# Redesigning a minibinder for 5-carboxymethyl-2-hydroxymuconate delta-isomerase

The target is 5-carboxymethyl-2-hydroxymuconate delta-isomerase from an unclassified Geomicrobium.

Target sequence: MAYIHTRYSSFLEQRTSIRILLKEIHEAAHHTGVTSSEPIIIGAEPISTYVFNGEAHQEFCRVTIDLDRSYDDSQLQKLGEQVTSAITNQLQPVLQTTSLHISVKIVGFSPVFYFSS

Starting binder: MDELEEIADAFEDALDRLRRILRRAGHRHAVAGVEINLNDPDRPELLLFIRIVVLGRGGLLSFSRRAPVRNRADYDRFIEDVERAARELARAAR

Here is the predicted structure of the unmutated complex.
Amino acid sequence: MAYIHTRYSSFLEQRTSIRILLKEIHEAAHHTGVTSSEPIIIGAEPISTYVFNGEAHQEFCRVTIDLDRSYDDSQLQKLGEQVTSAITNQLQPVLQTTSLHISVKIVGFSPVFYFSS
Amino acid sequence: MDELEEIADAFEDALDRLRRILRRAGHRHAVAGVEINLNDPDRPELLLFIRIVVLGRGGLLSFSRRAPVRNRADYDRFIEDVERAARELARAAR
């Protein structure tokens, strides 16, 4: 099971399709094969009220990928790289008006089970 | 406090520093940081990856860097290489 949580500055909705962004992230994660045998749950939350260090128009996209097991380093690197590429490619038109802060976190679990509800 | 937690915090701060480098060079940019926490007590390490995209006069330029980081020395080498590459990218984008 992979849980992908996307939080983003709500103004991005005026610059790009969030639905397409989520679709591209899902496809990138699926294409890596890391999660091919497991369901991917992906969702997004706009943040309309925020403070970002001295920048009134700083746009951001924060993605957390929560994996239910460990994978080898090459698989995890591929996942991170492909998801990051999907985000930067989809959001690259936003650069015409502003700069972007993008964060991707991947948390892998050891063979000892950890459940989140 | 775990040394890896301090490194992860430093990495977040470094992303802001890279943004300032590129802004001072006059470029719009995307700075994407990836932290992969294996969360394995027998193998404590972070896998760090960064991708930077810069909008230059001739279009988009980008680079990516990755490293396993087990301690502060690994991190310092990684971030020094990234910052050097970012300055080179900023020059190439002009």

All structures and binding effects here are computed, and none has been tested experimentally.

## Round 1: p.Ala30Leu

Q: How does the binder substitution p.Ala30Leu affect the bound state?

A: It is predicted to be greatly destabilised. Ala30, in the binder's first strand, rests against target Leu100. Leucine yields no reliable complex, perhaps because its bulk fits poorly in this sequence.

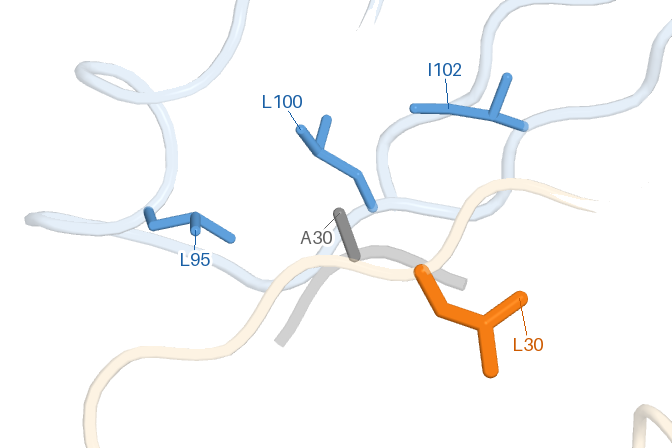
p.Ala30Leu overlaid on the parent pose, with the old side chain gray, the new orange, and target Leu95, Leu100 and Ile102 blue. In every panel, a dashed line is a polar contact in that particular model; a bond that most other predictions lack is treated as absent in the text.

## Round 2: p.His29Phe + p.Val34Trp + p.Asn37Tyr

Q: Do these substitutions weaken binding?

A: Yes, predicted binding falls. Phe29 preserves histidine's contacts with target Ser99 and Leu100, and Trp34 reaches further, to target Gln77, Gly80 and Glu81. However, Tyr37 loses a backbone hydrogen bond to target Ile106, and binder Glu12 its salt bridge to target Lys105. No single substitution can be blamed.

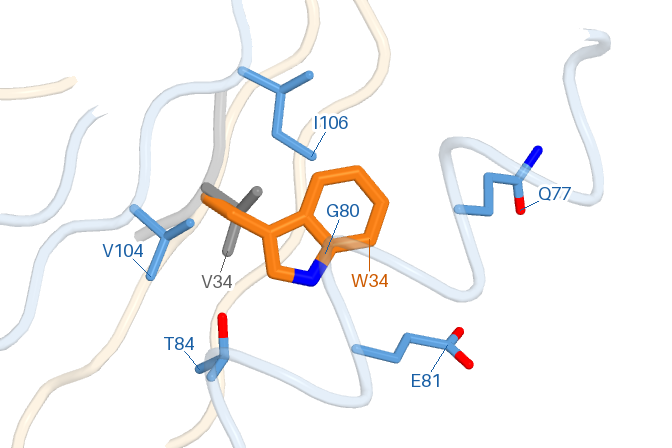
p.Val34Trp beside target Gln77, Gly80, Glu81, Thr84 and Val104.

## Round 3: p.Ala32Asp

Q: Is p.Ala32Asp a help, a hindrance or neither?

A: A large predicted hindrance. Ala32 touches target Ile102, whereas the aspartate variant has no dependable placement. Burying a charge beside that hydrophobic residue is probably costly.

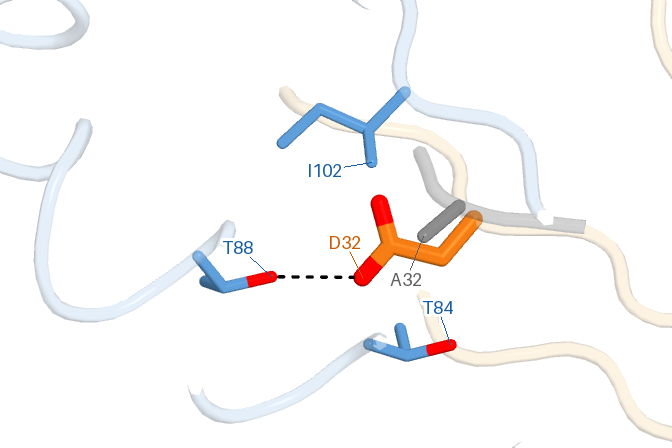
p.Ala32Asp beside target Thr84, Thr88 and Ile102.

## Round 4: p.Arg28Leu

Q: Does p.Arg28Leu leave binding unchanged?

A: No, predicted binding drops sharply. Arg28, in a binder loop, lies along target Gln96 to Thr98 and hydrogen-bonds to the Gln96 backbone. Leucine's side chain cannot make that bond, which may explain why no credible complex emerges.

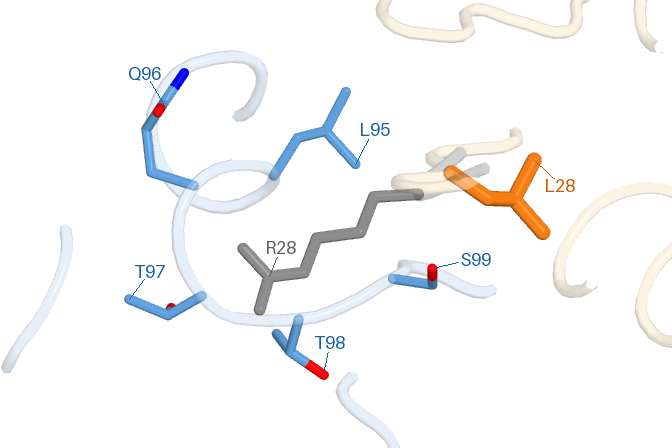
p.Arg28Leu overlaid on the parent pose, near target Gln96, Thr97 and Thr98.

## Round 5: p.Glu12Ser

Q: p.Glu12Ser: keep or toss?

A: Toss; modelled binding is far worse. Glu12, in the binder's first helix, forms a salt bridge with target Lys105. Serine is short and neutral, and the variant's placement becomes uncertain, possibly through the loss of charge.

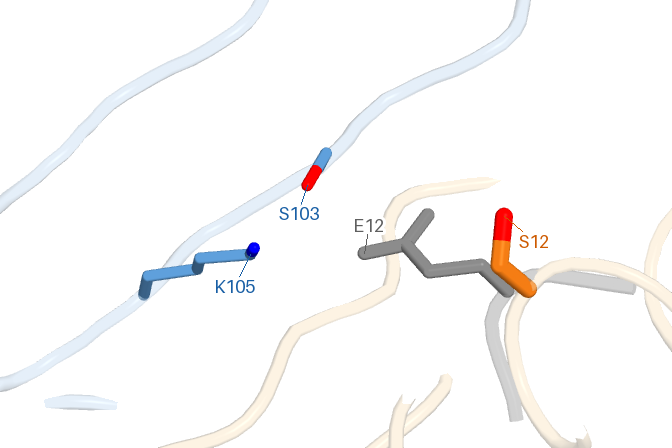
p.Glu12Ser overlaid on the parent pose, near target Ser103 and Lys105.

## Round 6: p.Ile36Tyr

Q: Which binds more tightly, the p.Ile36Tyr variant or the parent sequence?

A: The parent sequence, by a wide predicted margin. Ile36, late in the first strand, nestles against target Leu76 and Ile106. Tyrosine gives no convincing complex and may be too large or polar there.

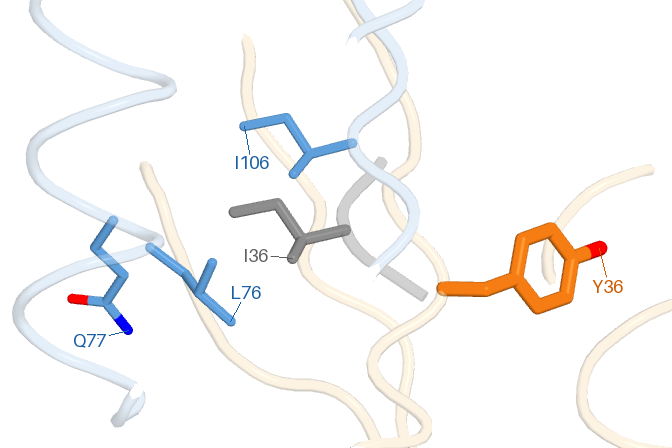
p.Ile36Tyr overlaid on the parent pose, near target Leu76, Gln77 and Ile106.

## Round 7: p.His29Tyr + p.Gly33Ser + p.Asn37Glu

Q: What do these substitutions do to the bound state?

A: They are predicted to stabilise it, and all three enter the parent sequence. Tyr29 keeps histidine's contacts and adds a hydrogen bond to target Gln58. Ser33 retains glycine's backbone bonds to target Ile102 and Val104, while Glu37 only grazes target Ile106. The new bond may help, but its contribution is not isolated. Binder Glu12 loses its salt bridge, so that contact alone hardly explains round 5.

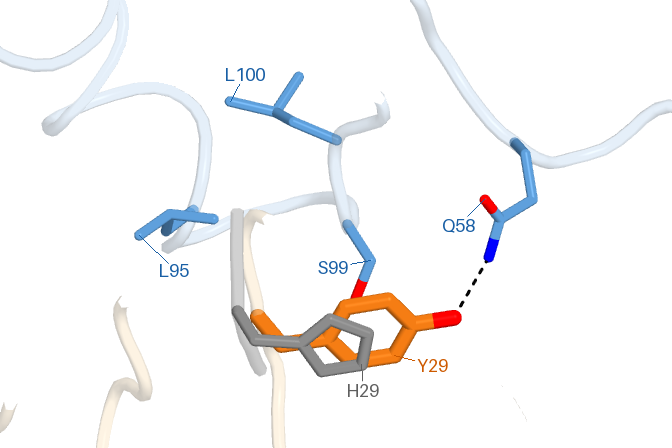
p.His29Tyr beside target Gln58, Ser99 and Leu100.

## Round 8: p.Ala30Leu

Q: What is the verdict on p.Ala30Leu in the new parent sequence?

A: A major hindrance to predicted binding. Ala30 still leans on target Leu100, and leucine again leaves the complex unresolved, perhaps for lack of room.

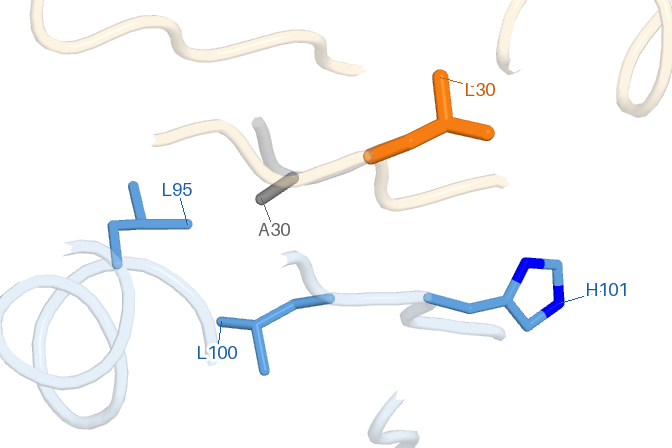
p.Ala30Leu overlaid on the parent pose, near target Leu95, Leu100 and His101.

## Round 9: p.Ala32Ile

Q: Is binding the same after p.Ala32Ile?

A: No, predicted binding rises, and Ile32 is carried forward. Like alanine it contacts target Ile102, where a larger hydrophobic group plausibly suits. Elsewhere, binder Val34 gains contact with target Thr84 and binder Asn39 with target Ser70, while binder Ala30 eases off target Leu100.

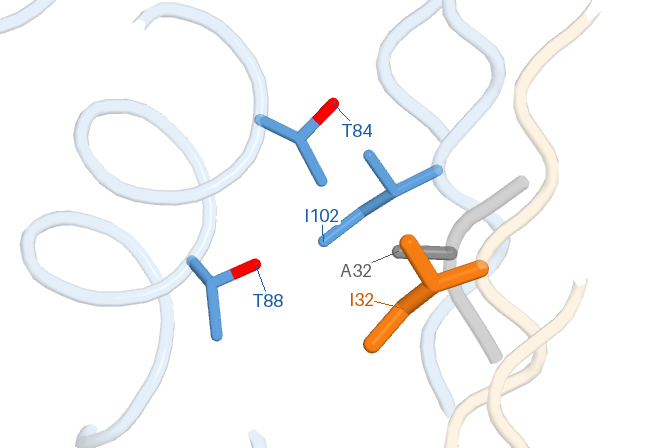
p.Ala32Ile beside target Thr84, Thr88 and Ile102.

## Round 10: p.Glu12Gly + p.Arg19Lys + p.Glu35Lys

Q: Keep or toss this trio?

A: Toss; expected binding worsens greatly. Position 12 has no stable target contact either way, though glycine may loosen its helix. Lys19, in that helix, keeps a hydrogen bond to target His101 but loses arginine's packing. Lys35 loses contact with target Lys105, possibly through repulsion. These effects cannot be separated.

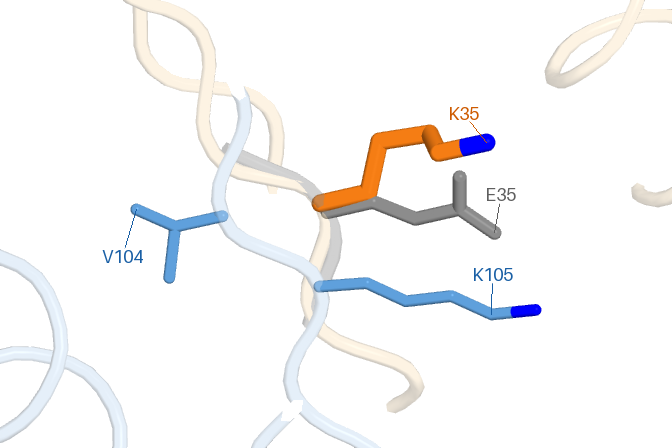
p.Glu35Lys beside target Val104 and Lys105.

## Round 11: p.Glu35Val

Q: Does the p.Glu35Val variant or the parent sequence bind more tightly?

A: The parent sequence is predicted to, by far. Valine preserves the strand's backbone bonds to target Val104 and Ile106 but loses glutamate's contact with target Lys105, probably because it is too short.

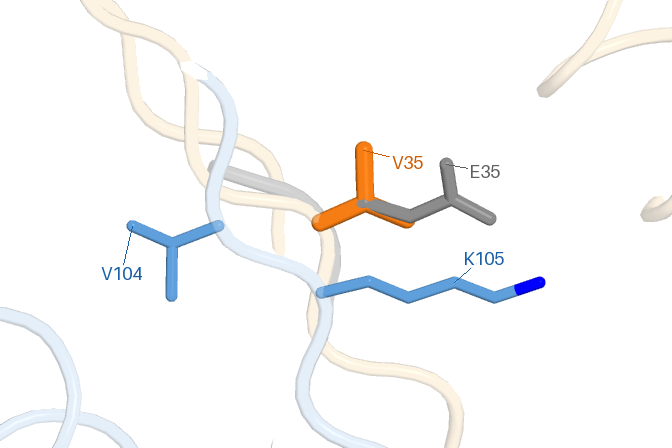
p.Glu35Val beside target Val104 and Lys105.

## Round 12: p.Tyr29Asn

Q: How does the bound state respond to p.Tyr29Asn?

A: It is strongly destabilised in the prediction. Tyr29 lies against target Ser99 and reaches target Gln58. The smaller asparagine may manage neither, and no trustworthy arrangement results.

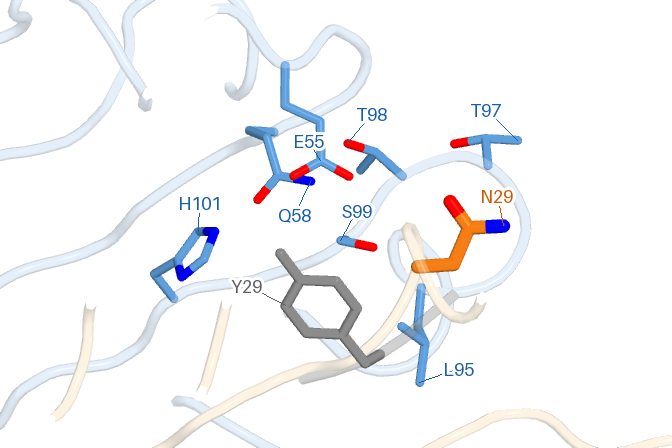
p.Tyr29Asn overlaid on the parent pose, near target Gln58 and Ser99.

## Round 13: p.Glu35Tyr

Q: Does p.Glu35Tyr help, hinder or neither?

A: Neither, really; predicted binding is similar, and Glu35 stays. Tyrosine keeps both the backbone bonds and the contact with target Lys105, suggesting that reach matters more here than negative charge.

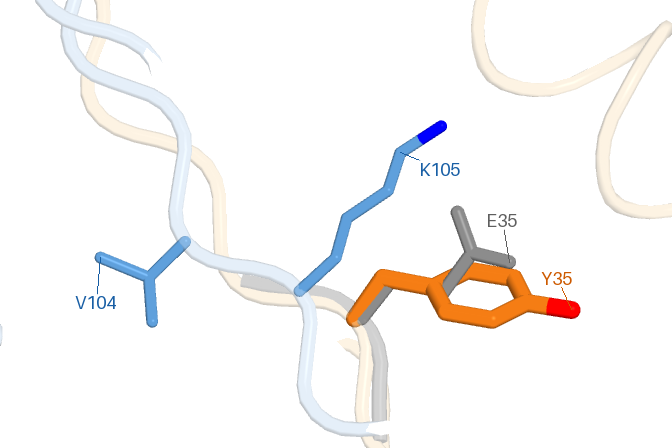
p.Glu35Tyr beside target Val104 and Lys105.

## Round 14: p.Val31Asn + p.Glu35His + p.Asn39Ser

Q: Do these substitutions leave binding unchanged?

A: No, computed binding falls steeply. Binder Val31 and Glu35 pair with the target strand running from Leu100 to Ile106, and binder loop residue Asn39 touches target Ser70. The variant cannot be placed reliably. Asparagine at 31 may weaken the binder's strand, but any of the three could be responsible.

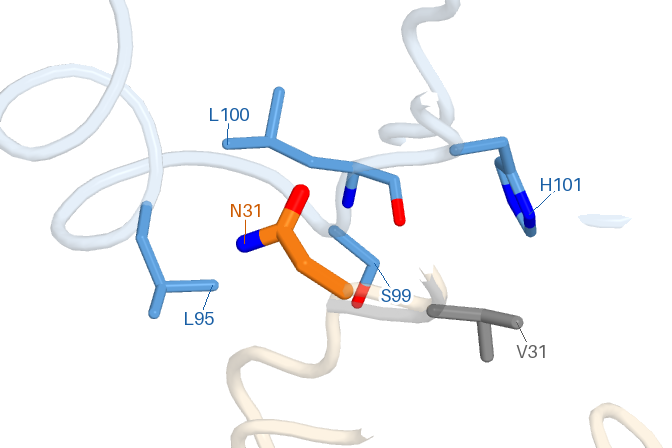
p.Val31Asn overlaid on the parent pose, near target Leu100 and His101.

## Round 15: p.Tyr29Met

Q: p.Tyr29Met: keep or toss, binding-wise?

A: Toss; predicted binding is much worse. Methionine retains backbone pairing with target Leu100 but loses the contacts with target Gln58 and Ser99. Histidine, phenylalanine and tyrosine all hold Ser99, so a flat ring seems useful.

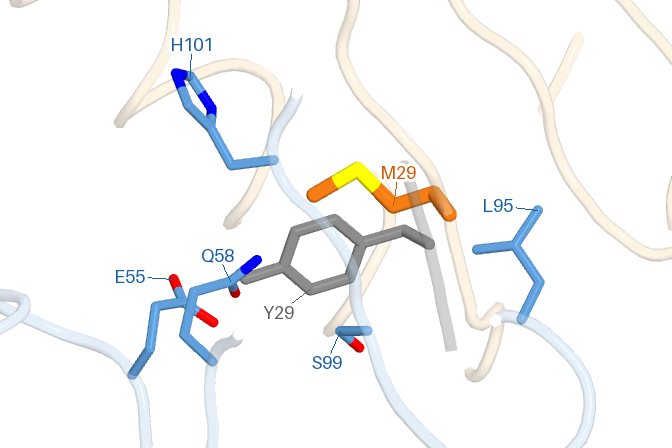
p.Tyr29Met beside target Gln58 and Ser99.

## Round 16: p.Ala30Leu

Q: Which binds more tightly, the p.Ala30Leu variant or the current parent sequence?

A: The variant is predicted to, and it is kept. Ala30 only brushes target Leu95 and Leu100, whereas leucine settles against both and target Leu91. Binder Ile32 shifts from target Ile102 to target Ile87 and Thr88. Only Ile32 distinguishes this variant from that of round 8, so it apparently lets leucine fit, perhaps by reseating the strand.

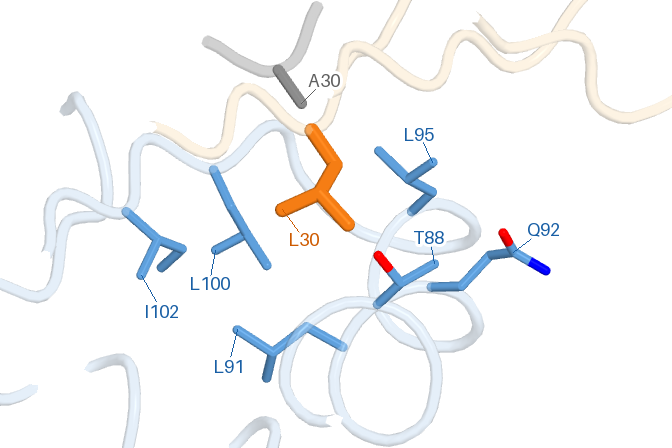
p.Ala30Leu beside target Leu91, Leu95 and Leu100.

## The resulting design

The best design carries p.His29Tyr + p.Ala30Leu + p.Ala32Ile + p.Gly33Ser + p.Asn37Glu and is predicted to bind far better than the start.

Final sequence: MDELEEIADAFEDALDRLRRILRRAGHRYLVISVEIELNDPDRPELLLFIRIVVLGRGGLLSFSRRAPVRNRADYDRFIEDVERAARELARAAR

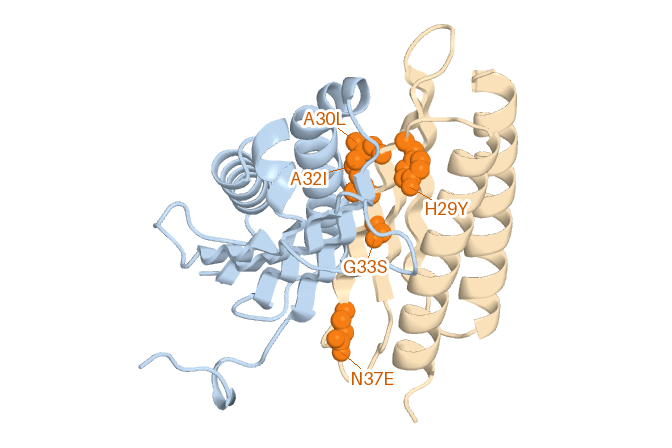
The final complex, with the target pale blue, the binder pale orange and the substituted side chains as orange spheres.

## What this target wants

The predictions favor a binder strand, residues 29 to 37, whose backbone pairs with target Leu100 to Ile106. Along the binder strand they favor a ring at 29, with tyrosine reaching target Gln58, and aliphatic side chains at 30, 32, 34 and 36 against the target's helix and strand. Leucine at 30 pays off only with Ile32 present. Position 35 accepts glutamate or tyrosine. Outside the strand, they favor keeping binder Arg28 and Glu12, although the role of Glu12 is unclear.

They disfavor aspartate at 32, tyrosine at 36, valine at 35, and asparagine or methionine at 29. Tryptophan at 34, asparagine at 31 and lysine at 35 are suspect, but appear only alongside other substitutions.